# Exploring a minibinder against a glyoxalase-family protein

The target is a glyoxalase/fosfomycin resistance/dioxygenase domain-containing protein.

Target sequence: MTITTTTHLNFRGTARHALDFYQSVFGGQVTVATYGQFGMPEGVPGFDKVVFGQLDGAVSLMAYDIPGEDEQDPTTTAGTTRRDNGMTITDRTFFQSLRADSLDEVQRYWDGLAEGATVIEPLAASAWSAGFGMLTDRFGVTWVLDVA

Starting binder: SKERERELKEMKKKLKKSLKKTLKVAGKIYKKYGTEKDIEYYEEVKKILRKLYEEYVKKGDEAKAKKFLKLLIDFIVATAQFLAVALQRLQQ

Predicted complex (target, then binder):
Amino acid sequence: MTITTTTHLNFRGTARHALDFYQSVFGGQVTVATYGQFGMPEGVPGFDKVVFGQLDGAVSLMAYDIPGEDEQDPTTTAGTTRRDNGMTITDRTFFQSLRADSLDEVQRYWDGLAEGATVIEPLAASAWSAGFGMLTDRFGVTWVLDVA
Amino acid sequence: SKERERELKEMKKKLKKSLKKTLKVAGKIYKKYGTEKDIEYYEEVKKILRKLYEEYVKKGDEAKAKKFLKLLIDFIVATAQFLAVALQRLQQ
């Protein structure tokens, strides 16, 4: 193992909620540091927001809150993605792809991620996979899930 | 893979008990991978910027208070990004 990769998510006030949500779905350890802990004065907007956040486990993510005064709906940057006769039509550069060994495991992650999500392709078997599905979760991250 | 994930989760549970321990680990990372001079520089700059911000708030000079707050926030983000890099090195 000579290299690793980690997705970095940028939020506008919702990073803590997002990391807690992903922890509830995937398990793992959440570590968060706030702007206040790193020296922002009390009473300044964003004092309690996340300057550094990490989920470490089966799924590894980092996240932080871009400095700003108001919390914003994270789905505003989710873009537009749809499926049409097996083709993905999107304005996004990337998705998060999640692959598990069994349909049971994929179904568990799907069920967790689907809470509050926009379903793009319902999780279902196809000619090429025991389970494939696609959704944009309630924090604006688009996931592709399939069975290996 | 499941067994490995449970083992890592249990190890991480031991580290999650207090923010104080997280900051202590971060301090060790700075000392090991950053120079003492870099650490002193960043902390001194943040201290000066915070003091300037507070003074201009007391004086009611909104424009200067906003200027130094922005600079302080920029240094806070830069410090946190350095910590993130150092933590990734420790995990290897």

Every structure and binding change here comes from a model's prediction of the interface, and none is measured.

## 1. Lys2→Gln/Tyr53→Phe/Ile76→Ser

Introduce Lys2→Gln/Tyr53→Phe/Ile76→Ser into the starting binder, our first template, and you get a large decline in predicted binding. The model cannot place this candidate reliably. In the template, Lys2 is free of the target, Tyr53 rests on target Pro41 and Val44, and Ile76, in the third helix, nestles among target Tyr35, Phe38, Gly39 and Met40. A small, polar serine would fill that greasy site poorly, making it the likeliest culprit of the three.

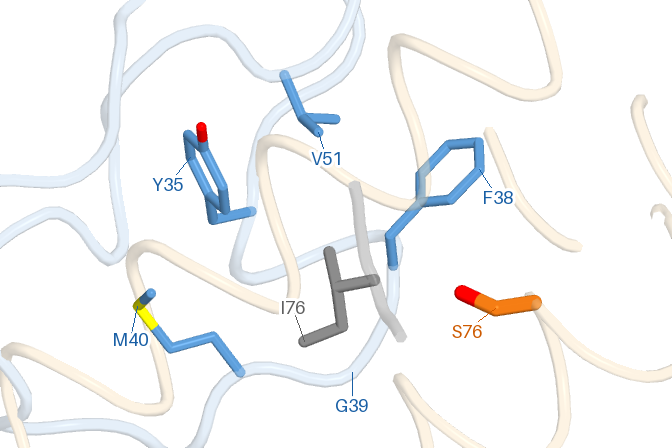
Ile76→Ser laid onto the earlier pose near target Tyr35, Phe38 and Met40, with the old side chain gray, the new one orange and target residues blue. Each close-up shows one of several predicted models, with close polar atoms joined by dashes; the text follows the consensus of the predictions, so the two can differ.

## 2. Leu69→Ala

The Leu69→Ala variant probably binds the target less well, and its pose becomes uncertain. Binder Leu69 reaches from the third helix to Val44 in a target loop. Alanine is presumably too short to keep that hydrophobic contact, so leucine stays.

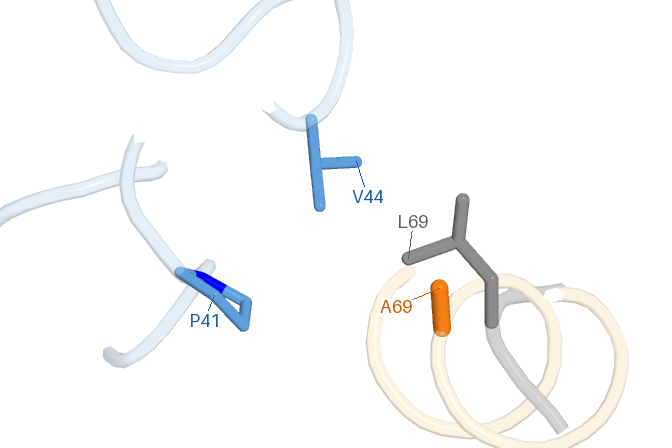
Leu69→Ala beside target Pro41 and Val44.

## 3. Lys12→Val

With Lys12→Val, predicted engagement of the target intensifies. Neither side chain at this first-helix position touches the target consistently, so the contacts do not explain the gain. This candidate becomes the template.

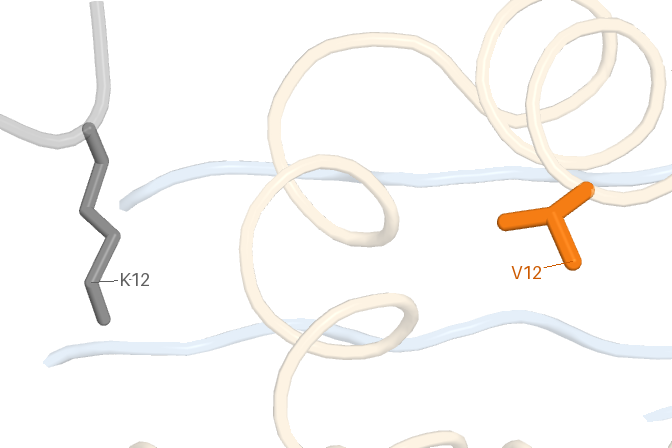
Lys12→Val, with the old binder laid onto the new pose and no target residue near enough to draw.

## 4. Ser18→Tyr/Thr79→Ile/Leu87→Val

Assess Ser18→Tyr/Thr79→Ile/Leu87→Val, and the binder is predicted to underperform the template. Position 18 stays clear of the target. Ile79 leans on target Phe38, which threonine only grazes, Val87 keeps leucine's contact with target Phe52, and binder Gln88 picks up target Thr6. These contacts do not account for the decline, and the swaps are dropped.

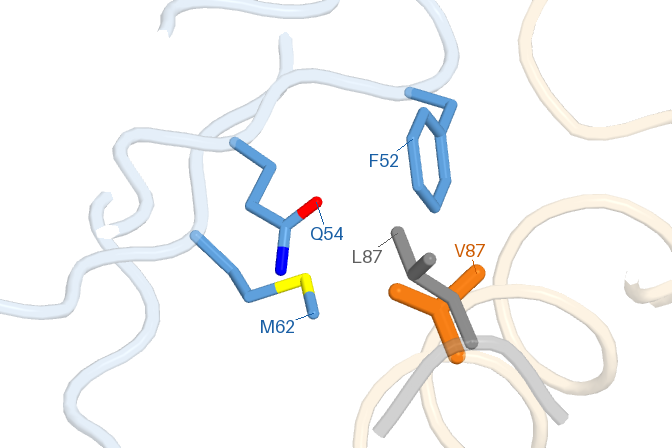
Leu87→Val near target Phe52, Gln54 and Met62.

## 5. Leu19→Val/Leu72→Arg/Leu87→Val

Make the swaps Leu19→Val/Leu72→Arg/Leu87→Val and the result is a steep fall in predicted binding, with no dependable pose. In the template, Leu19 lies off the interface, Leu72 covers target Pro41 and Leu87 meets target Phe52. A charged arginine may be a poor partner for the nonpolar proline ring, though its effect is not isolated.

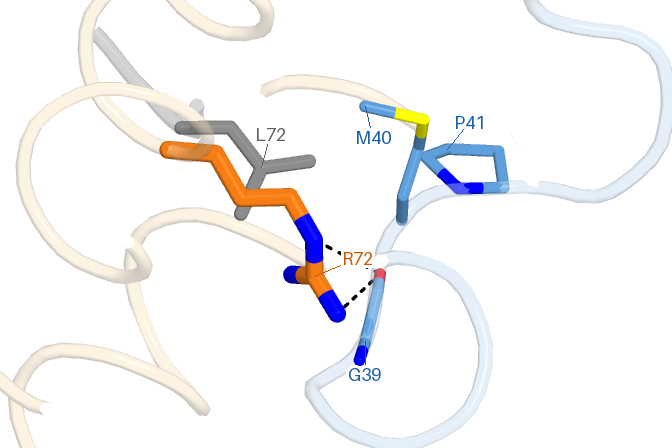
Leu72→Arg near target Gly39, Met40 and Pro41.

## 6. Lys21→Gly/Gln91→Leu

The Lys21→Gly/Gln91→Leu variant is expected to bind worse. Gln91, near the binder's C-terminus, hydrogen-bonds to target Gln54 and Asp56. Leucine cannot make those bonds and loses touch with the target, while binder Gln88 lets go of target Met62. Position 21 makes no lasting contact either way, but glycine could also loosen the first helix.

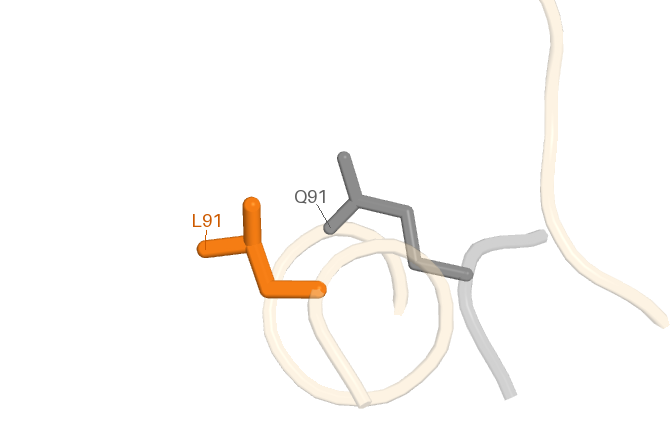
Gln91→Leu, with the old binder laid onto the new pose and no target residue within drawing range.

## 7. Lys46→Glu/Ala80→Leu/Gln92→Met

Under Lys46→Glu/Ala80→Leu/Gln92→Met, modelled engagement wanes sharply, and no convincing complex emerges. The template's Lys46 hydrogen-bonds to the backbone of target Phe38, and its Gln92 to target Thr4. Both replacements are ill suited to keeping those bonds. Binder Ala80 sits against target Phe38 and Val51, where leucine may be too bulky. Any of these could contribute.

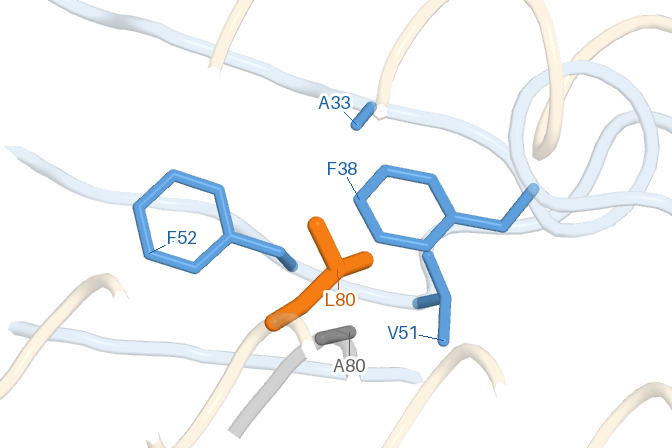
Ala80→Leu laid onto the earlier pose among target Phe38, Val51 and Phe52.

## 8. Val25→Ile/Arg50→Lys

Put Val25→Ile/Arg50→Lys to the test, and the binder far outperforms the template in the prediction. The pose shifts. Ile25 reaches target Phe38, which valine does not, while Lys50 gives up arginine's contact with target Pro41 and its hydrogen bond to the target Gly39 backbone.

The binder's first helix takes over this stretch. Its Ser18 bonds to the target Gly39 backbone and touches Pro41, and its Lys21 bonds to the target Gly36 backbone. Meanwhile, binder Lys46 releases target Phe38, and binder Tyr53 and Leu72 leave target Pro41. The new arrangement plausibly explains the gain, though neither swap can claim it alone. Both enter the template.

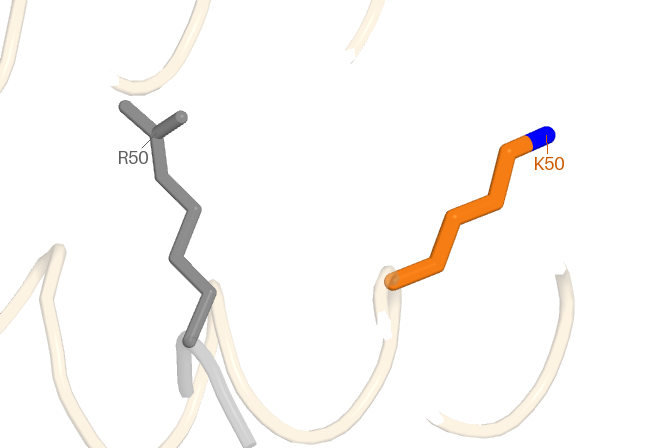
Arg50→Lys, with the old binder laid onto the new pose and no target residue close enough to show.

## 9. Ala84→Ser

Introduce Ala84→Ser and you get a decline in predicted binding. Both side chains lie against target Phe52 and Met62. In this template, the added hydroxyl may be awkward beside such nonpolar neighbors, and the swap is not kept.

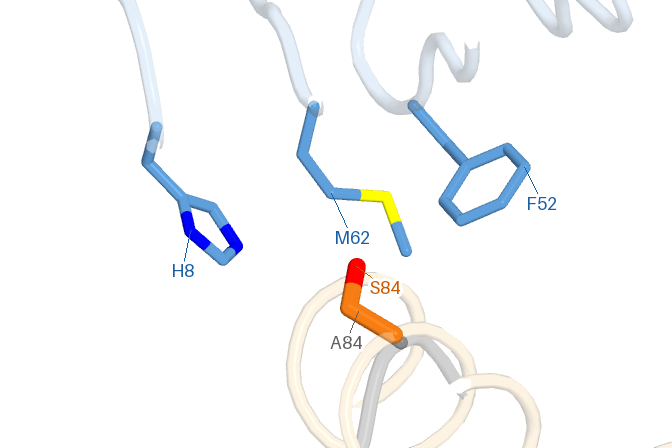
Ala84→Ser near target His8, Phe52 and Met62.

## 10. Leu15→Phe/Ile76→Val/Ala84→Gly

The Leu15→Phe/Ile76→Val/Ala84→Gly variant probably binds much worse, and its placement is unresolved. In the template, Leu15 brushes target Pro41, Ile76 fits against target Phe38, Gly39 and Met40, and Ala84 meets target Phe52 and Met62. Trimming the latter two positions could leave gaps, and glycine may weaken the helix, but the causes cannot be separated.

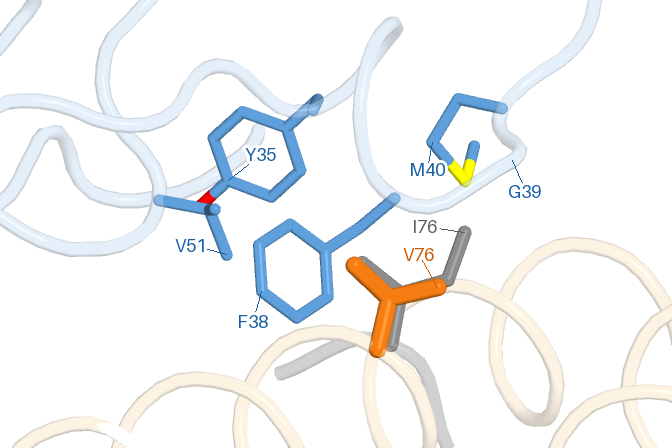
Ile76→Val among target Tyr35, Phe38, Gly39 and Met40.

## 11. Gln88→Leu

With Gln88→Leu, computed engagement grows stronger. Glutamine only skims target Thr6 and Met62, whereas leucine settles onto Met62, a hydrophobic pairing that likely helps. Along the same helix, binder Ile73 and Val77 gain target Pro67 and binder Ile76 gains target Tyr35, although binder Leu83 loses target Phe52. Leu88 joins the template.

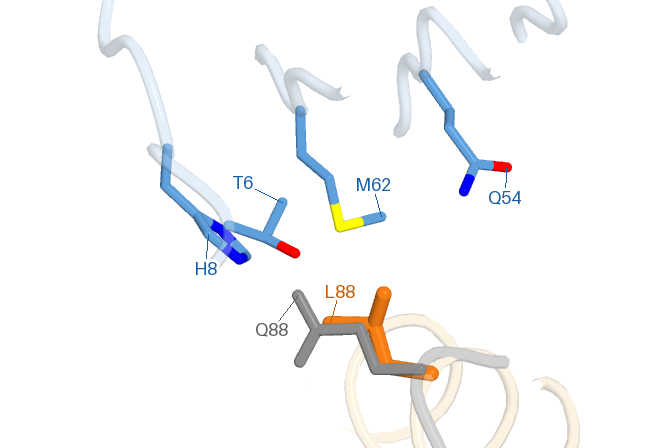
Gln88→Leu near target Thr6, His8, Gln54 and Met62.

## 12. Lys20→Asp/Thr22→Val/Val85→Gln

Assess Lys20→Asp/Thr22→Val/Val85→Gln, and the binder is predicted to perform much like the template. Position 20 remains out of contact. Val22 trades threonine's hydrogen bond to the target Phe38 backbone for a nonpolar contact with target Gly39, and Gln85 just reaches target His8. Binder Lys14 also bonds to the target Glu42 backbone, and binder Leu83 regains target Phe52. Gains and losses may cancel, and the template is unchanged.

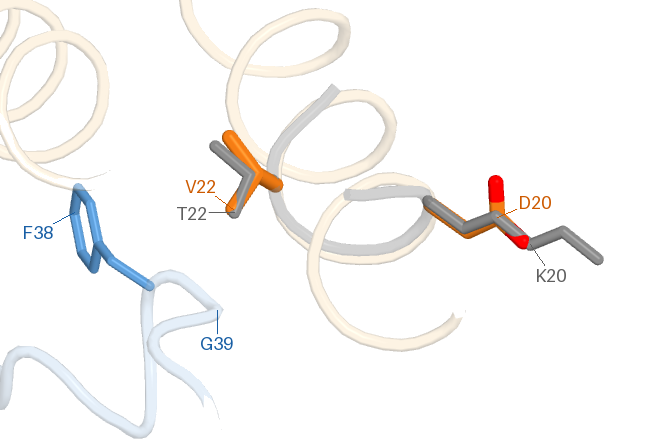
Thr22→Val and Lys20→Asp, drawn with target Phe38 and Gly39.

## 13. Lys21→His/Ile29→Arg/Leu69→Val

Bring in Lys21→His/Ile29→Arg/Leu69→Val and predicted binding drops heavily. His21 bonds to the backbone of target Gln37 instead of Gly36, Arg29 abandons isoleucine's contact with target Phe38, and Val69 keeps target Val44 but loses Pro41. Binder Ser18 also loses its bond to target Gly39. New contacts from binder Lys14 to target Glu42 and binder Leu15 to target Pro41 apparently cannot make up for these losses.

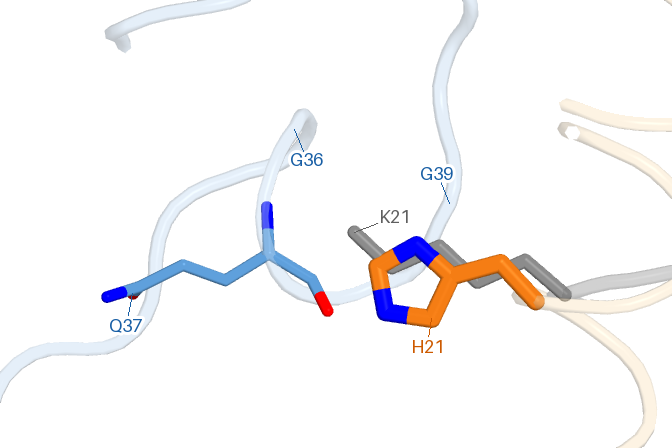
Lys21→His beside target Gly36, Gln37 and Gly39.

## 14. Ala84→Asp

The Ala84→Asp variant is expected to bind far worse. Aspartate still lies against target Phe52 and Met62, where shielding its charge from water is probably costly. Binder Leu83 recovers target Phe52, but binder Ile73 and Ile76 lose target Pro67 and Tyr35, respectively.

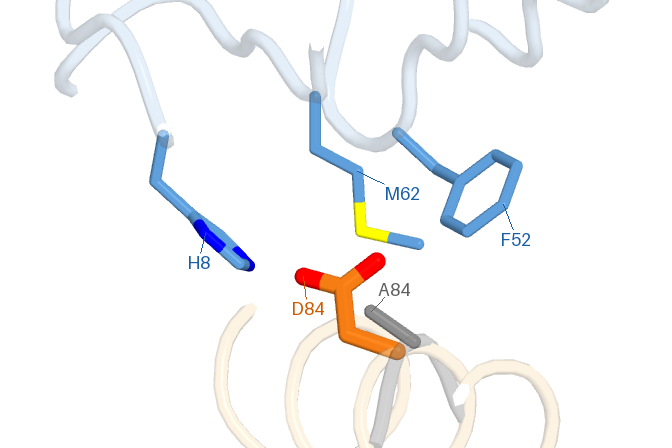
Ala84→Asp next to target His8, Phe52 and Met62.

## 15. Ser18→Tyr

With Ser18→Tyr, predicted engagement fades drastically, and the model finds no trustworthy pose. Position 18 is off the interface in candidate 4, but since the pose shift its serine bonds to the target Gly39 backbone and touches target Pro41. A tyrosine ring is probably too large for so close an approach.

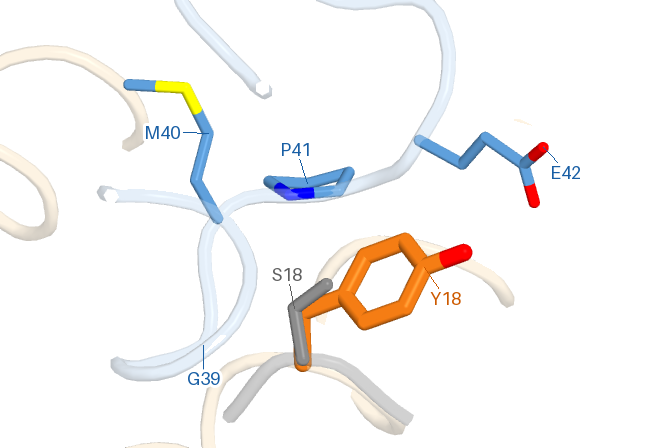
Ser18→Tyr by target Gly39, Met40, Pro41 and Glu42.

## 16. Ala84→Ser/Val85→Gln/Leu87→Val

Try Ala84→Ser/Val85→Gln/Leu87→Val, and the binder outperforms the template in the model. Ser84 keeps target Phe52 but leaves Met62, Gln85 grazes target His8, and Val87 stays on target Phe52. Binder Leu83 returns to that ring, while binder Ile73 and Ile76 lose target Pro67 and Tyr35.

The contacts offer no clear reason for the gain. Ser84 alone hurts an earlier template, and the other swaps appear in unsuccessful candidates, so their value may depend on each other or on Leu88. All three are kept.

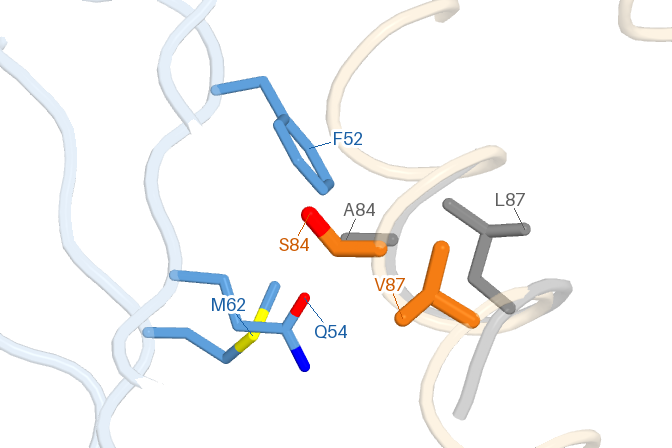
Ala84→Ser and Leu87→Val near target Phe52, Gln54 and Met62.

## The resulting design

The best design is candidate 16, which carries Lys12→Val/Val25→Ile/Arg50→Lys/Ala84→Ser/Val85→Gln/Leu87→Val/Gln88→Leu. It has a confidently modelled interface and is predicted to bind far better than the starting binder.

Final binder: SKERERELKEMVKKLKKSLKKTLKIAGKIYKKYGTEKDIEYYEEVKKILKKLYEEYVKKGDEAKAKKFLKLLIDFIVATAQFLSQAVLRLQQ

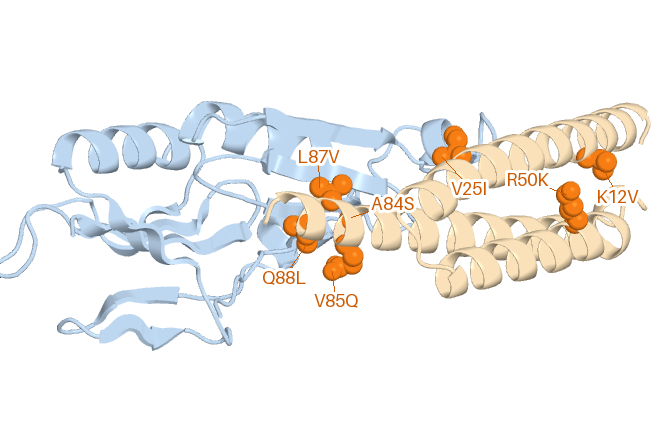
The whole final complex, with the target pale blue, the binder pale orange and the side chains that differ from the start as orange spheres.

## What this target wants from a binder

The predictions favor hydrophobic cover for two target surfaces. On the first, binder Ile25, Ile29, Ile76, Thr79 and Ala80 surround target Phe38, and binder Leu69 spans target Pro41 and Val44. On the second, binder Leu83, Ser84 and Val87 meet target Phe52, and binder Leu88 meets target Met62.

Polar side chains suit the edges. Binder Ser18, Lys21 and Thr22 bond to the target backbone at Gly39, Gly36 and Phe38, though Thr22 appears replaceable. Binder Gln91 pairs with target Gln54 and Asp56.

Single swaps argue against shortening binder Leu69, putting a bulky ring at 18 or placing a negative charge at 84, where alanine or, in the right company, serine is favored. With less certainty, combined swaps warn against shrinking Ile76, enlarging Ala80, putting arginine at 29 or 72, and removing the polar group at 91.